# Fitting a minibinder to a methyltransferase surface

The site on this bacterial methylated-DNA--[protein]-cysteine S-methyltransferase poses a mixed chemical problem. Positively charged arginines lie near a tryptophan, a tyrosine and a loop containing proline and glycine. A binder has to cover the nonpolar surfaces while giving partners to the polar groups it shields from water.

Target sequence: MEQTGKRAAHGPEEFYEEVYSIVRQIPPGKVLTYGAIARMMGRPRHARLVGRALWGTPSGRGIPCHRVVNSRGGTAPGWDGQRNLLENEGVPFHRNGRVVLERCLWQPDGEPPDE

Starting minibinder, 65 residues: MSEQFKKALRWLRERHGEEIYNRVLEKFGDRLERMFEEFLSDFEDDGTEDELIDDFIFYAKNQLN

Predicted complex (target, then binder):
């Protein structure tokens, strides 16, 4: 009861701002997926909510939403300019129009082991 | 027109009303069904079909802003 809807709805502005903070950190030439952002937030099953935060973002916020792609490297449907923005930053694309995730998926400091 | 897309249009109309429904259709026109199909295909691992349809109508509505 208390844990389902209320925790998910707790602090919607704070949830959005955390998504935005992560996305702002993505370097040019790198991407994250909606799922990776959700995992970084400690919410691995909430990739859809990350998407909704980004798709609802007013364009004037300066959030580099173009650097977020789906789990298969797909750009947002109907946003033809996203690919050009990514290519201008050096992001490689497969012939099928998907990002080559193996080469540009950003791995923040929490990923490299102590080797 | 696919049955999944007909459902998306029905949900868009039912949940957001006639004005929003018409504005989405006017903005995207013939592109809307293709956008929908790409959205479902590209995000299929991120939710159930119904969840993705809901996400798409939210996405499309927010493109009006």
């Amino acid at each position: 009861m208390e844990q389902t809807g209320k925790r998910a709805a707790h602090g919607p502005e704070e949830f959005y701002e955390e998504v935005y903070s992560i996305v702002r950190q993505i370097p040019p030439g790198k991407v994250l997926t909606y799922g990776a952002i959700a995992r970084m937030m400690g919410r691995p099953r909430h990739a859809r909510l990350v998407g909704r935060a980004l798709w609802g973002t007013p364009s004037g916020r300066g959030i580099p939403c173009h650097r977020v792609v789906n789990s298969r490297g797909g750009t947002a449907p109907g946003w033809d300019g996203q690919r050009n923005l990514l290519e201008n930053e050096g992001v490689p694309f497969h012939r099928n129009g998907r990002v080559v995730l193996e080469r540009c998926l950003w791995q923040p400091d929490g990923e490299p082991p102590d080797e | 027109m696919s049955e999944q897309f007909k459902k998306a249009l029905r949900w868009l109309r039912e949940r957001h009303g006639e004005e929003i429904y018409n504005r989405v259709l006017e903005k995207f026109g013939d592109r809307l069904e293709r956008m929908f199909e790409e959205f479902l295909s590209d995000f299929e691992d991120d939710g159930t079909e119904d969840e993705l349809i809901d996400d798409f109508i939210f996405y499309a509505k927010n493109q009006l802003n």

Every structure and outcome described here is a computational prediction, judged at the interface rather than measured. Each step modifies the current lead, the best design up to that point.

## Step 1: R31M/M35E/F58E

On binder helix 3, Arg31 grazes target Asp80 and Met35 rests against target Pro77 and Gly78. On helix 4, Phe58 lies against target Arg52. With R31M/M35E/F58E, predicted binding weakens sharply, and the starting design stays. No reliable bound arrangement emerges. Putting carboxylates in place of nonpolar contacts is probably costly, though the substitutions cannot be separated.

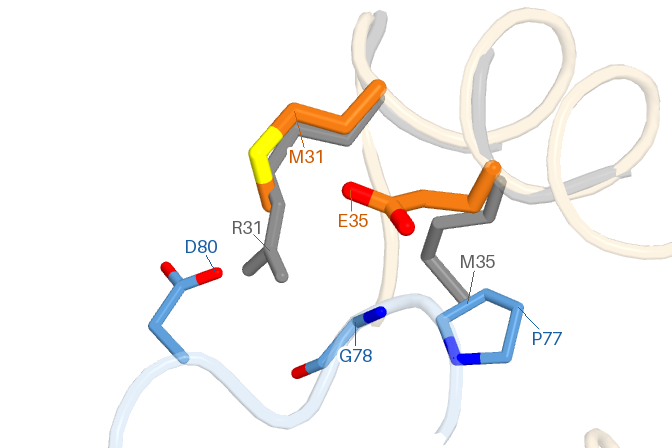
M35E and R31M, overlaid on the earlier pose, with old side chains gray, new ones orange, and target Pro77, Gly78 and Asp80 blue. These views use one predicted model apiece and draw its polar contacts as dashes; some don't hold up in repeat predictions, and the text doesn't count them.

## Step 2: M35R

This substitution changes only the binder methionine that covers target Pro77 and Gly78. Evaluated alone, M35R hurts predicted binding and is dropped. The variant cannot be placed on the target with confidence. A likely reason is that this stretch of loop offers little to compensate a partly buried charge.

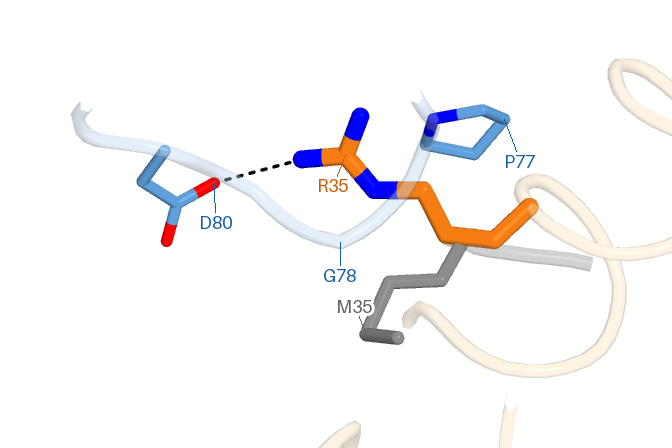
M35R beside target Pro77, Gly78 and Asp80.

## Step 3: E51S

Glu51, on binder helix 4, lies against target Arg48 and forms a salt bridge with it. In predicted binding, the E51S variant is essentially unchanged, so the current lead keeps glutamate. Ser51 hydrogen-bonds to the same arginine, and binder Asp42 gains a salt bridge to target Arg72. The original charge pair appears replaceable.

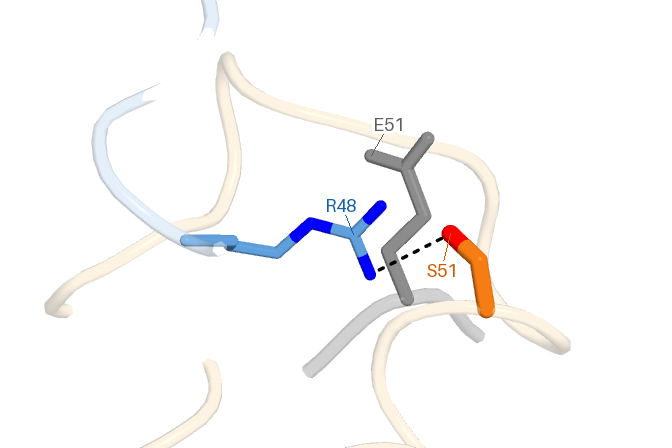
E51S beside target Arg48.

## Step 4: E38D/D42K

On binder helix 3, Glu38 contacts target Pro77 and Asp42 contacts target Asn70. Modeling suggests that, upon E38D/D42K, the binder loses affinity, and neither substitution is kept. Its placement becomes uncertain. The shorter aspartate may fail to reach the proline, or lysine may be unwelcome on an arginine-rich surface.

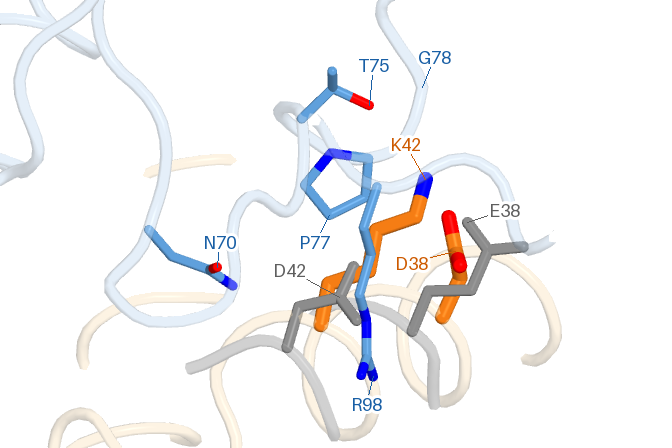
D42K and E38D with target Asn70, Thr75, Pro77, Gly78 and Arg98.

## Step 5: M35E/E38H/F43W

Binder Met35 and Glu38 both touch target Pro77, while Phe43, farther along helix 3, meets target Tyr34 and Trp55. The M35E/E38H/F43W variant is predicted to bind far less tightly than the current lead and is set aside. With no dependable complex to inspect, the charge at position 35 and the larger ring at 43 are only suspects.

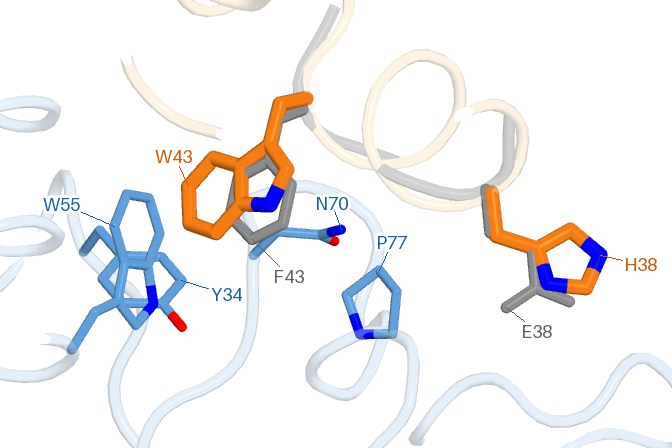
F43W and E38H, overlaid on the earlier pose, with target Tyr34, Trp55, Asn70 and Pro77.

## Step 6: E51D/D55E

On binder helix 4, Glu51 pairs with target Arg48, and Asp55 bridges target Arg48 and Arg52. With E51D/D55E, modeled binding weakens, and the current lead stands. Asp51 hardly reaches Arg48, whereas Glu55 keeps the salt bridges and binder Asp42 gains one to target Arg72. Since charge is conserved and position 51 tolerates serine, the extra length at 55 may be responsible.

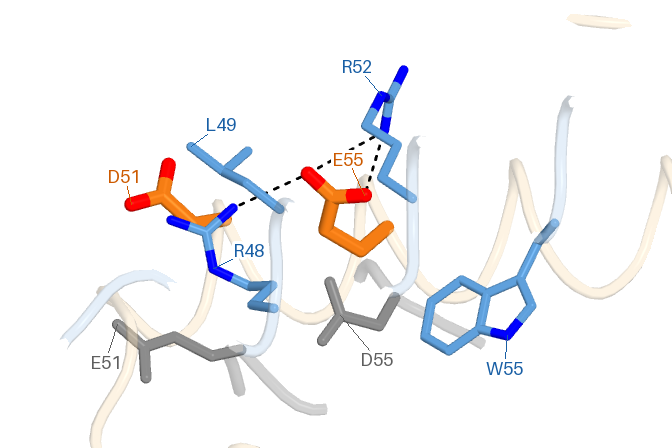
D55E and E51D with target Arg48, Leu49, Arg52 and Trp55.

## Step 7: F43Y/D55W

Binder Phe43 sits against target Tyr34 and Trp55, and binder Asp55 pairs with target Arg48 and Arg52. Evaluated together, F43Y/D55W greatly hurts predicted binding and is discarded. The model gives no trustworthy placement. Tryptophan cannot replace the salt bridges, which plausibly matters, although the added hydroxyl at 43 may contribute.

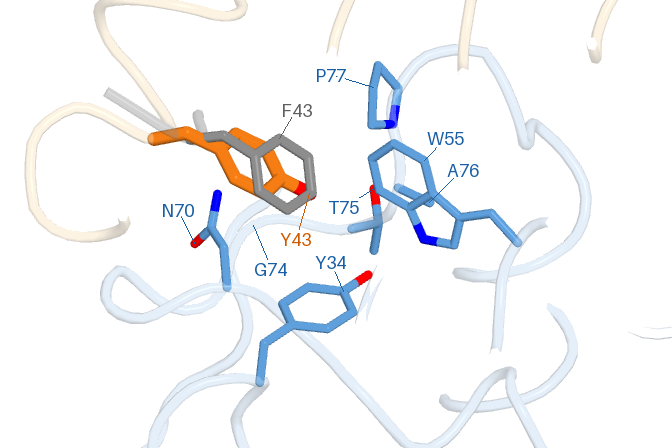
F43Y with target Tyr34, Trp55, Asn70 and the loop from Gly74 to Pro77.

## Step 8: E38Q/D46E

Binder Glu38 rests on target Pro77, and Asp46, in the loop after helix 3, only brushes target Ala47 and Arg48. In computed binding, the E38Q/D46E variant is improved, and it becomes the current lead. Gln38 retains the proline contact, Glu46 settles against Ala47 and Arg48, and binder Asn62 now meets target Trp55. Either longer reach at 46 or removal of charge beside the proline could explain the gain.

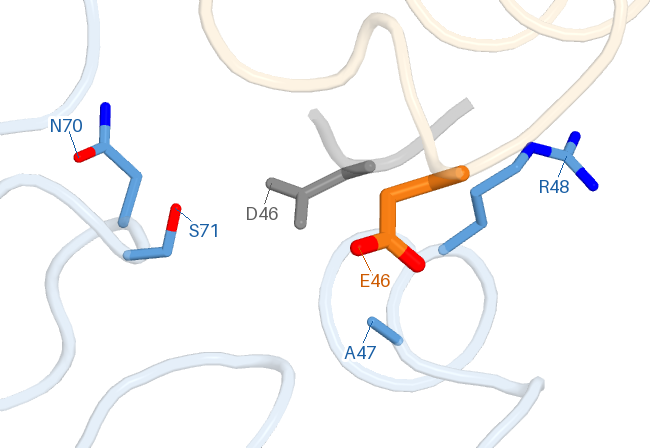
D46E with target Ala47, Arg48, Asn70 and Ser71.

## Step 9: M35A/F43Y

Binder Met35 spans target Pro77 and Gly78, while binder Phe43 touches target Tyr34 and Trp55. Modeling suggests that M35A/F43Y costs affinity, so it is not carried forward. Ala35 loses Gly78, Tyr43 loses Tyr34, and binder Gln38 leaves Pro77, though binder Asp55 adds packing against target Arg48. Thinner coverage of the target's loop and aromatic rings is the likely cost.

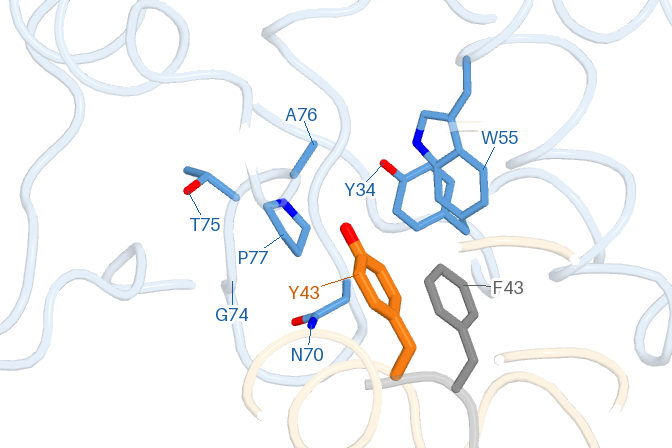
F43Y near target Tyr34, Trp55, Asn70 and Pro77.

## Step 10: D42E/F58R/Y59N

In the current lead, Asp42 hydrogen-bonds to target Asn70, and Phe58 covers target Arg52, Trp55 and Gly56. Binder Tyr59 contacts target Trp55, Ala76 and Pro77 and hydrogen-bonds to the proline's backbone. The D42E/F58R/Y59N variant is expected to bind much less tightly and is rejected. No convincing complex is found, perhaps because helix 4 gives up aromatic packing and brings a positive charge toward Arg52.

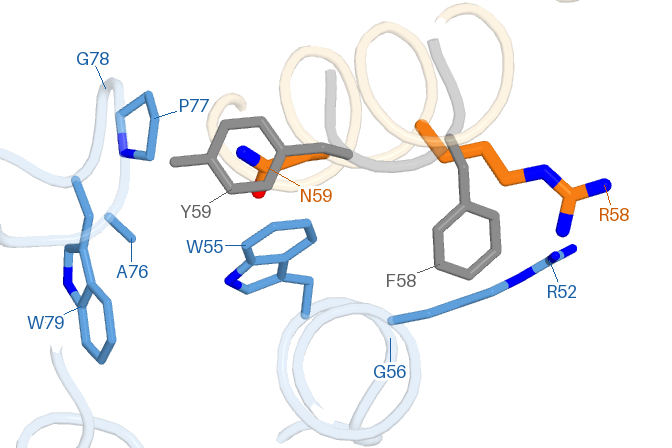
Y59N and F58R with target Arg52, Trp55, Gly56 and the loop from Ala76 to Trp79.

## Step 11: M35I/Q38W/F39M

Along binder helix 3, Met35 touches target Pro77 and Gly78, Gln38 touches the same proline, and Phe39 touches target Trp55. With M35I/Q38W/F39M, predicted binding weakens, leaving the current lead in place. Trp38 spreads across target Tyr34, Trp55, Ala76 and Pro77, and Met39 retains Trp55. However, Ile35 misses Gly78 and binder Asn62 leaves Trp55. The large new ring apparently cannot offset what is lost, or itself disturbs the fit.

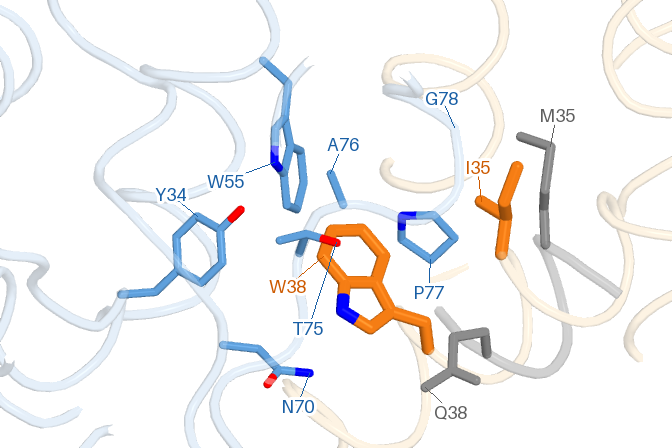
Q38W and M35I with target Tyr34, Trp55, Ala76, Pro77 and Gly78.

## Step 12: M35Y

Tyrosine replaces the binder methionine lying across target Pro77 and Gly78. Evaluated on its own, M35Y hurts computed binding and is not kept. Tyr35 touches only the proline, and binder Glu51 loses its packing against target Arg48, although binder Glu46 gains hydrogen bonds to the target backbone. Flexible methionine probably follows the loop better than a rigid ring does.

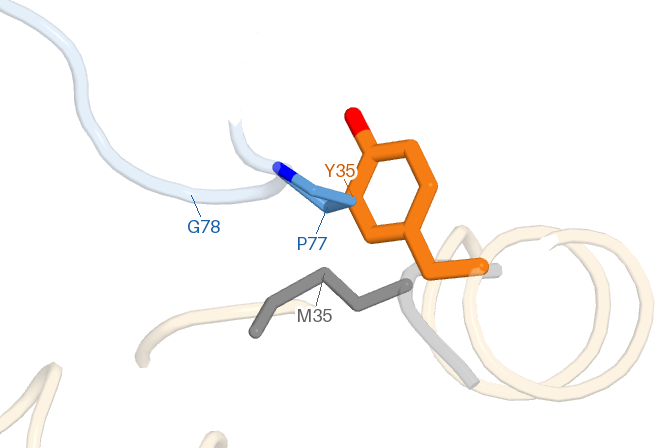
M35Y beside target Pro77 and Gly78.

## Step 13: R34S/F39L

On binder helix 3, Arg34 has no lasting contact with the target, and Phe39 leans on target Trp55. In predicted binding, the R34S/F39L variant is improved and takes over as the current lead. Leu39 keeps the tryptophan contact, binder Phe43 reaches target Ala47, and binder Glu46 hydrogen-bonds to the backbone of target Ala47 and Arg48. Binder Glu51 no longer lies against Arg48. The smaller leucine may let its neighbors seat better, but a contribution from Ser34 cannot be excluded.

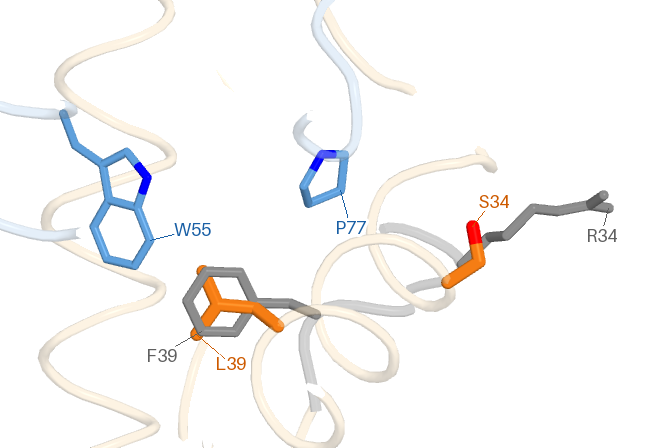
F39L and R34S with target Trp55 and Pro77.

## Step 14: H16Y/F36A/E44K

In the current lead, His16 on helix 1, Phe36 on helix 3 and Glu44 in the loop all lack persistent target contacts. Modeling suggests that, upon H16Y/F36A/E44K, the binder gains affinity, and all three substitutions are carried forward. The new residues do not engage the target steadily either, but binder Leu39 now also touches target Pro77. The effect may be indirect, as the contacts explain little.

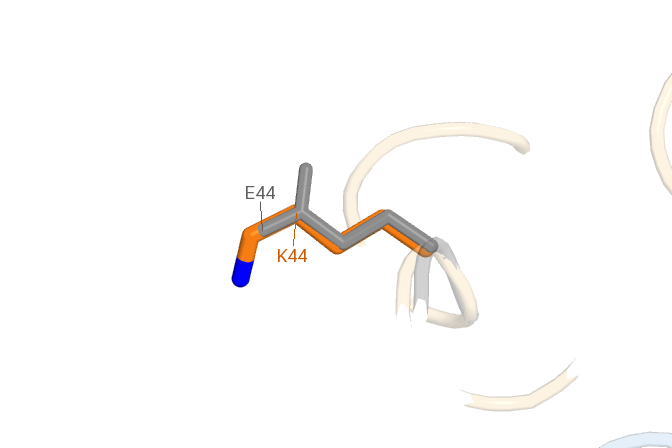
E44K on the binder, with no target residue near enough to draw.

## Step 15: Y16R/E46D

Binder Tyr16 has no regular partner on the target, while binder Glu46 lies against target Ala47 and Arg48 and hydrogen-bonds to the alanine's backbone. The Y16R/E46D variant is predicted to bind about as tightly as the current lead, which is retained. Asp46 touches only Arg48, and binder Leu39 loses target Pro77. These losses do not explain the level outcome, which cautions against crediting step 8 to Glu46 alone.

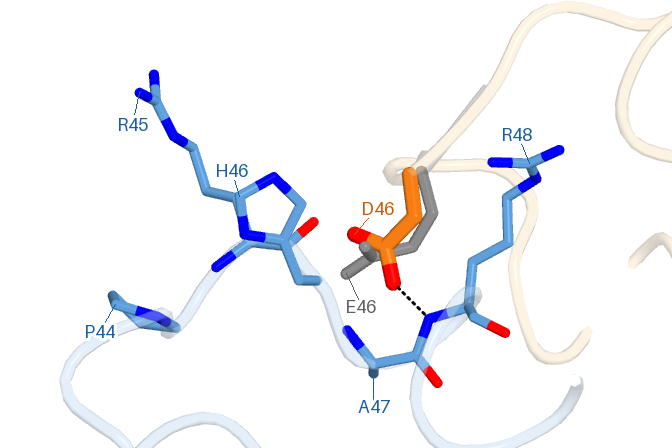
E46D with target Pro44, Arg45, His46, Ala47 and Arg48.

## Step 16: L39G/F43H/D55E

Binder Leu39, Phe43 and Asp55 all touch target Trp55. Phe43 also meets target Tyr34, Ala47 and Arg48, and Asp55 bridges target Arg48 and Arg52. With L39G/F43H/D55E, modeled binding weakens severely, and the variant is dropped. Its bound geometry is unresolved. Glycine removes a side chain and can destabilize a helix, while histidine adds polarity, so the packing around the tryptophan may fail.

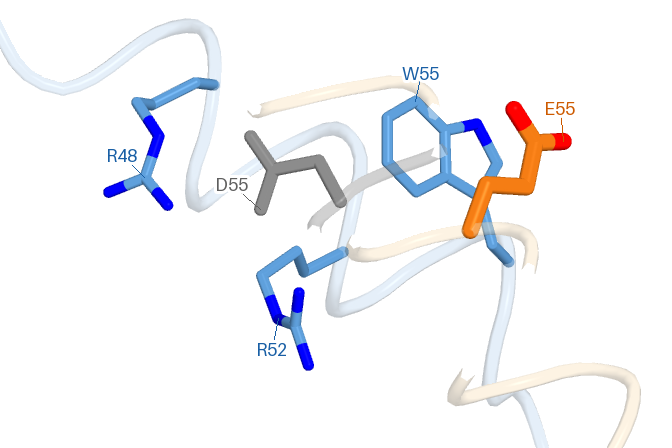
D55E, overlaid on the earlier pose, with target Arg48, Arg52 and Trp55.

## Step 17: L40M

Leu40, on binder helix 3, makes no consistent target contact. Evaluated alone, L40M helps predicted binding and joins the current lead. Met40 also stays off the target, but binder Glu46 extends its contacts to target Arg45 and His46. The gain belongs to this substitution and may arise from repacking within the binder that shifts the nearby loop.

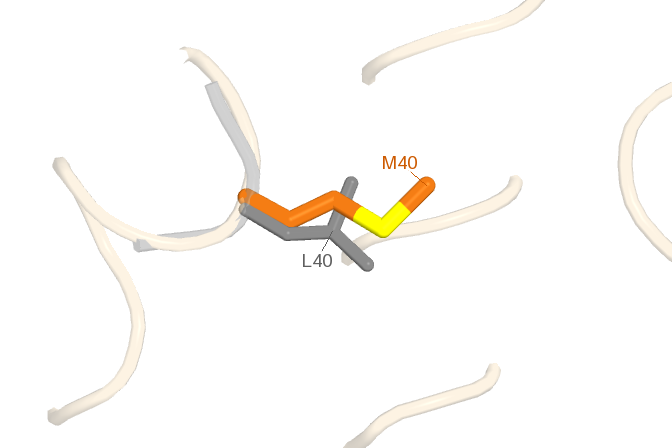
L40M on the binder, with no target residue within drawing range.

## Step 18: E46Q/D54E/A60V

Binder Glu46 lies along target Arg45 through Arg48. On helix 4, Asp54 forms a salt bridge with target Arg52, and Ala60 has no stable target partner. In computed binding, the E46Q/D54E/A60V variant is impaired and is not adopted. Gln46 preserves the hydrogen bonds to the target backbone but packs only against Ala47, and Glu54 scarcely meets Arg52. Weaker pairing with the arginine-rich surface is a plausible cause.

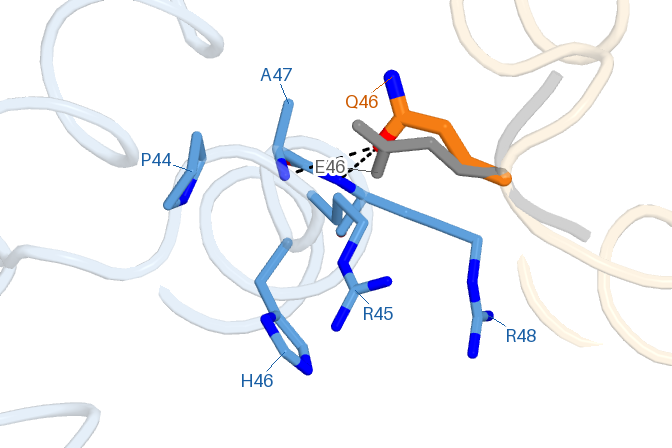
E46Q with target Pro44, Arg45, His46, Ala47 and Arg48.

## Step 19: F43Y/G47D

Binder Phe43 sits among target Tyr34, Ala47, Arg48 and Trp55, while Gly47 in the binder loop just skims Arg48. Modeling suggests that, upon F43Y/G47D, the binder loses a great deal of affinity, so the current lead stands. Asp47 gains a salt bridge to Arg48, but Tyr43 loses Tyr34, and binder Glu46 lets go of target His46 and Ala47. The hydroxyl may fit poorly, or the loop may need glycine's backbone freedom.

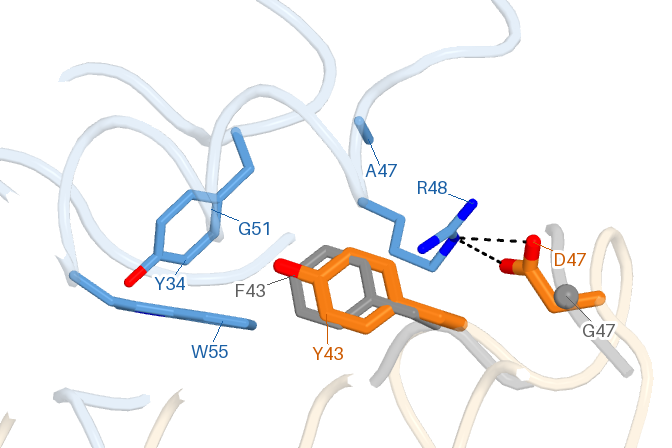
F43Y and G47D with target Tyr34, Ala47, Arg48, Gly51 and Trp55.

## The resulting design

The best design overall comes from step 17 and carries H16Y/R34S/F36A/E38Q/F39L/L40M/E44K/D46E. Its predicted binding is far better than that of the starting design, and its interface is modeled with confidence.

Final sequence: MSEQFKKALRWLRERYGEEIYNRVLEKFGDRLESMAEQLMSDFKDEGTEDELIDDFIFYAKNQLN

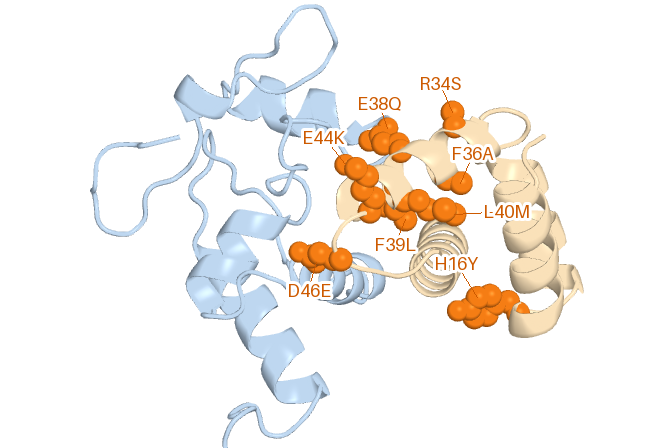
The final complex, with the target pale blue, the binder pale orange and side chains that differ from the start as orange spheres.

## What this target wants

The predictions favor nonpolar packing around target Trp55, supplied by binder Leu39, Phe43, Phe58 and Tyr59, with the tyrosine also hydrogen-bonding to the backbone of target Pro77. Over target Pro77 and Gly78, they favor a flexible, uncharged methionine at binder position 35, where arginine and tyrosine each do worse as single substitutions.

Around this center, the preferred design places polar groups. Binder Asp54 pairs with target Arg52, and Asp55 with both Arg48 and Arg52. Binder Glu46 follows target Arg45 through Arg48, although aspartate is tolerated there alongside Y16R. Binder Gln38 and Asp42 hydrogen-bond to the target's Thr75 backbone and Asn70 respectively, and binder Arg31 pairs with target Asp80. Binder position 51 seems less demanding, and positions off the interface, such as 40, can still improve predicted binding.

The predictions argue against charge at binder position 35 and against lengthening the aspartates at 54 and 55. They also disfavor replacing binder Phe43, Gly47, Phe58 or Tyr59. Apart from position 35, these warnings rest on combined substitutions. An added salt bridge or a larger ring is not favored when the surrounding fit is lost with it.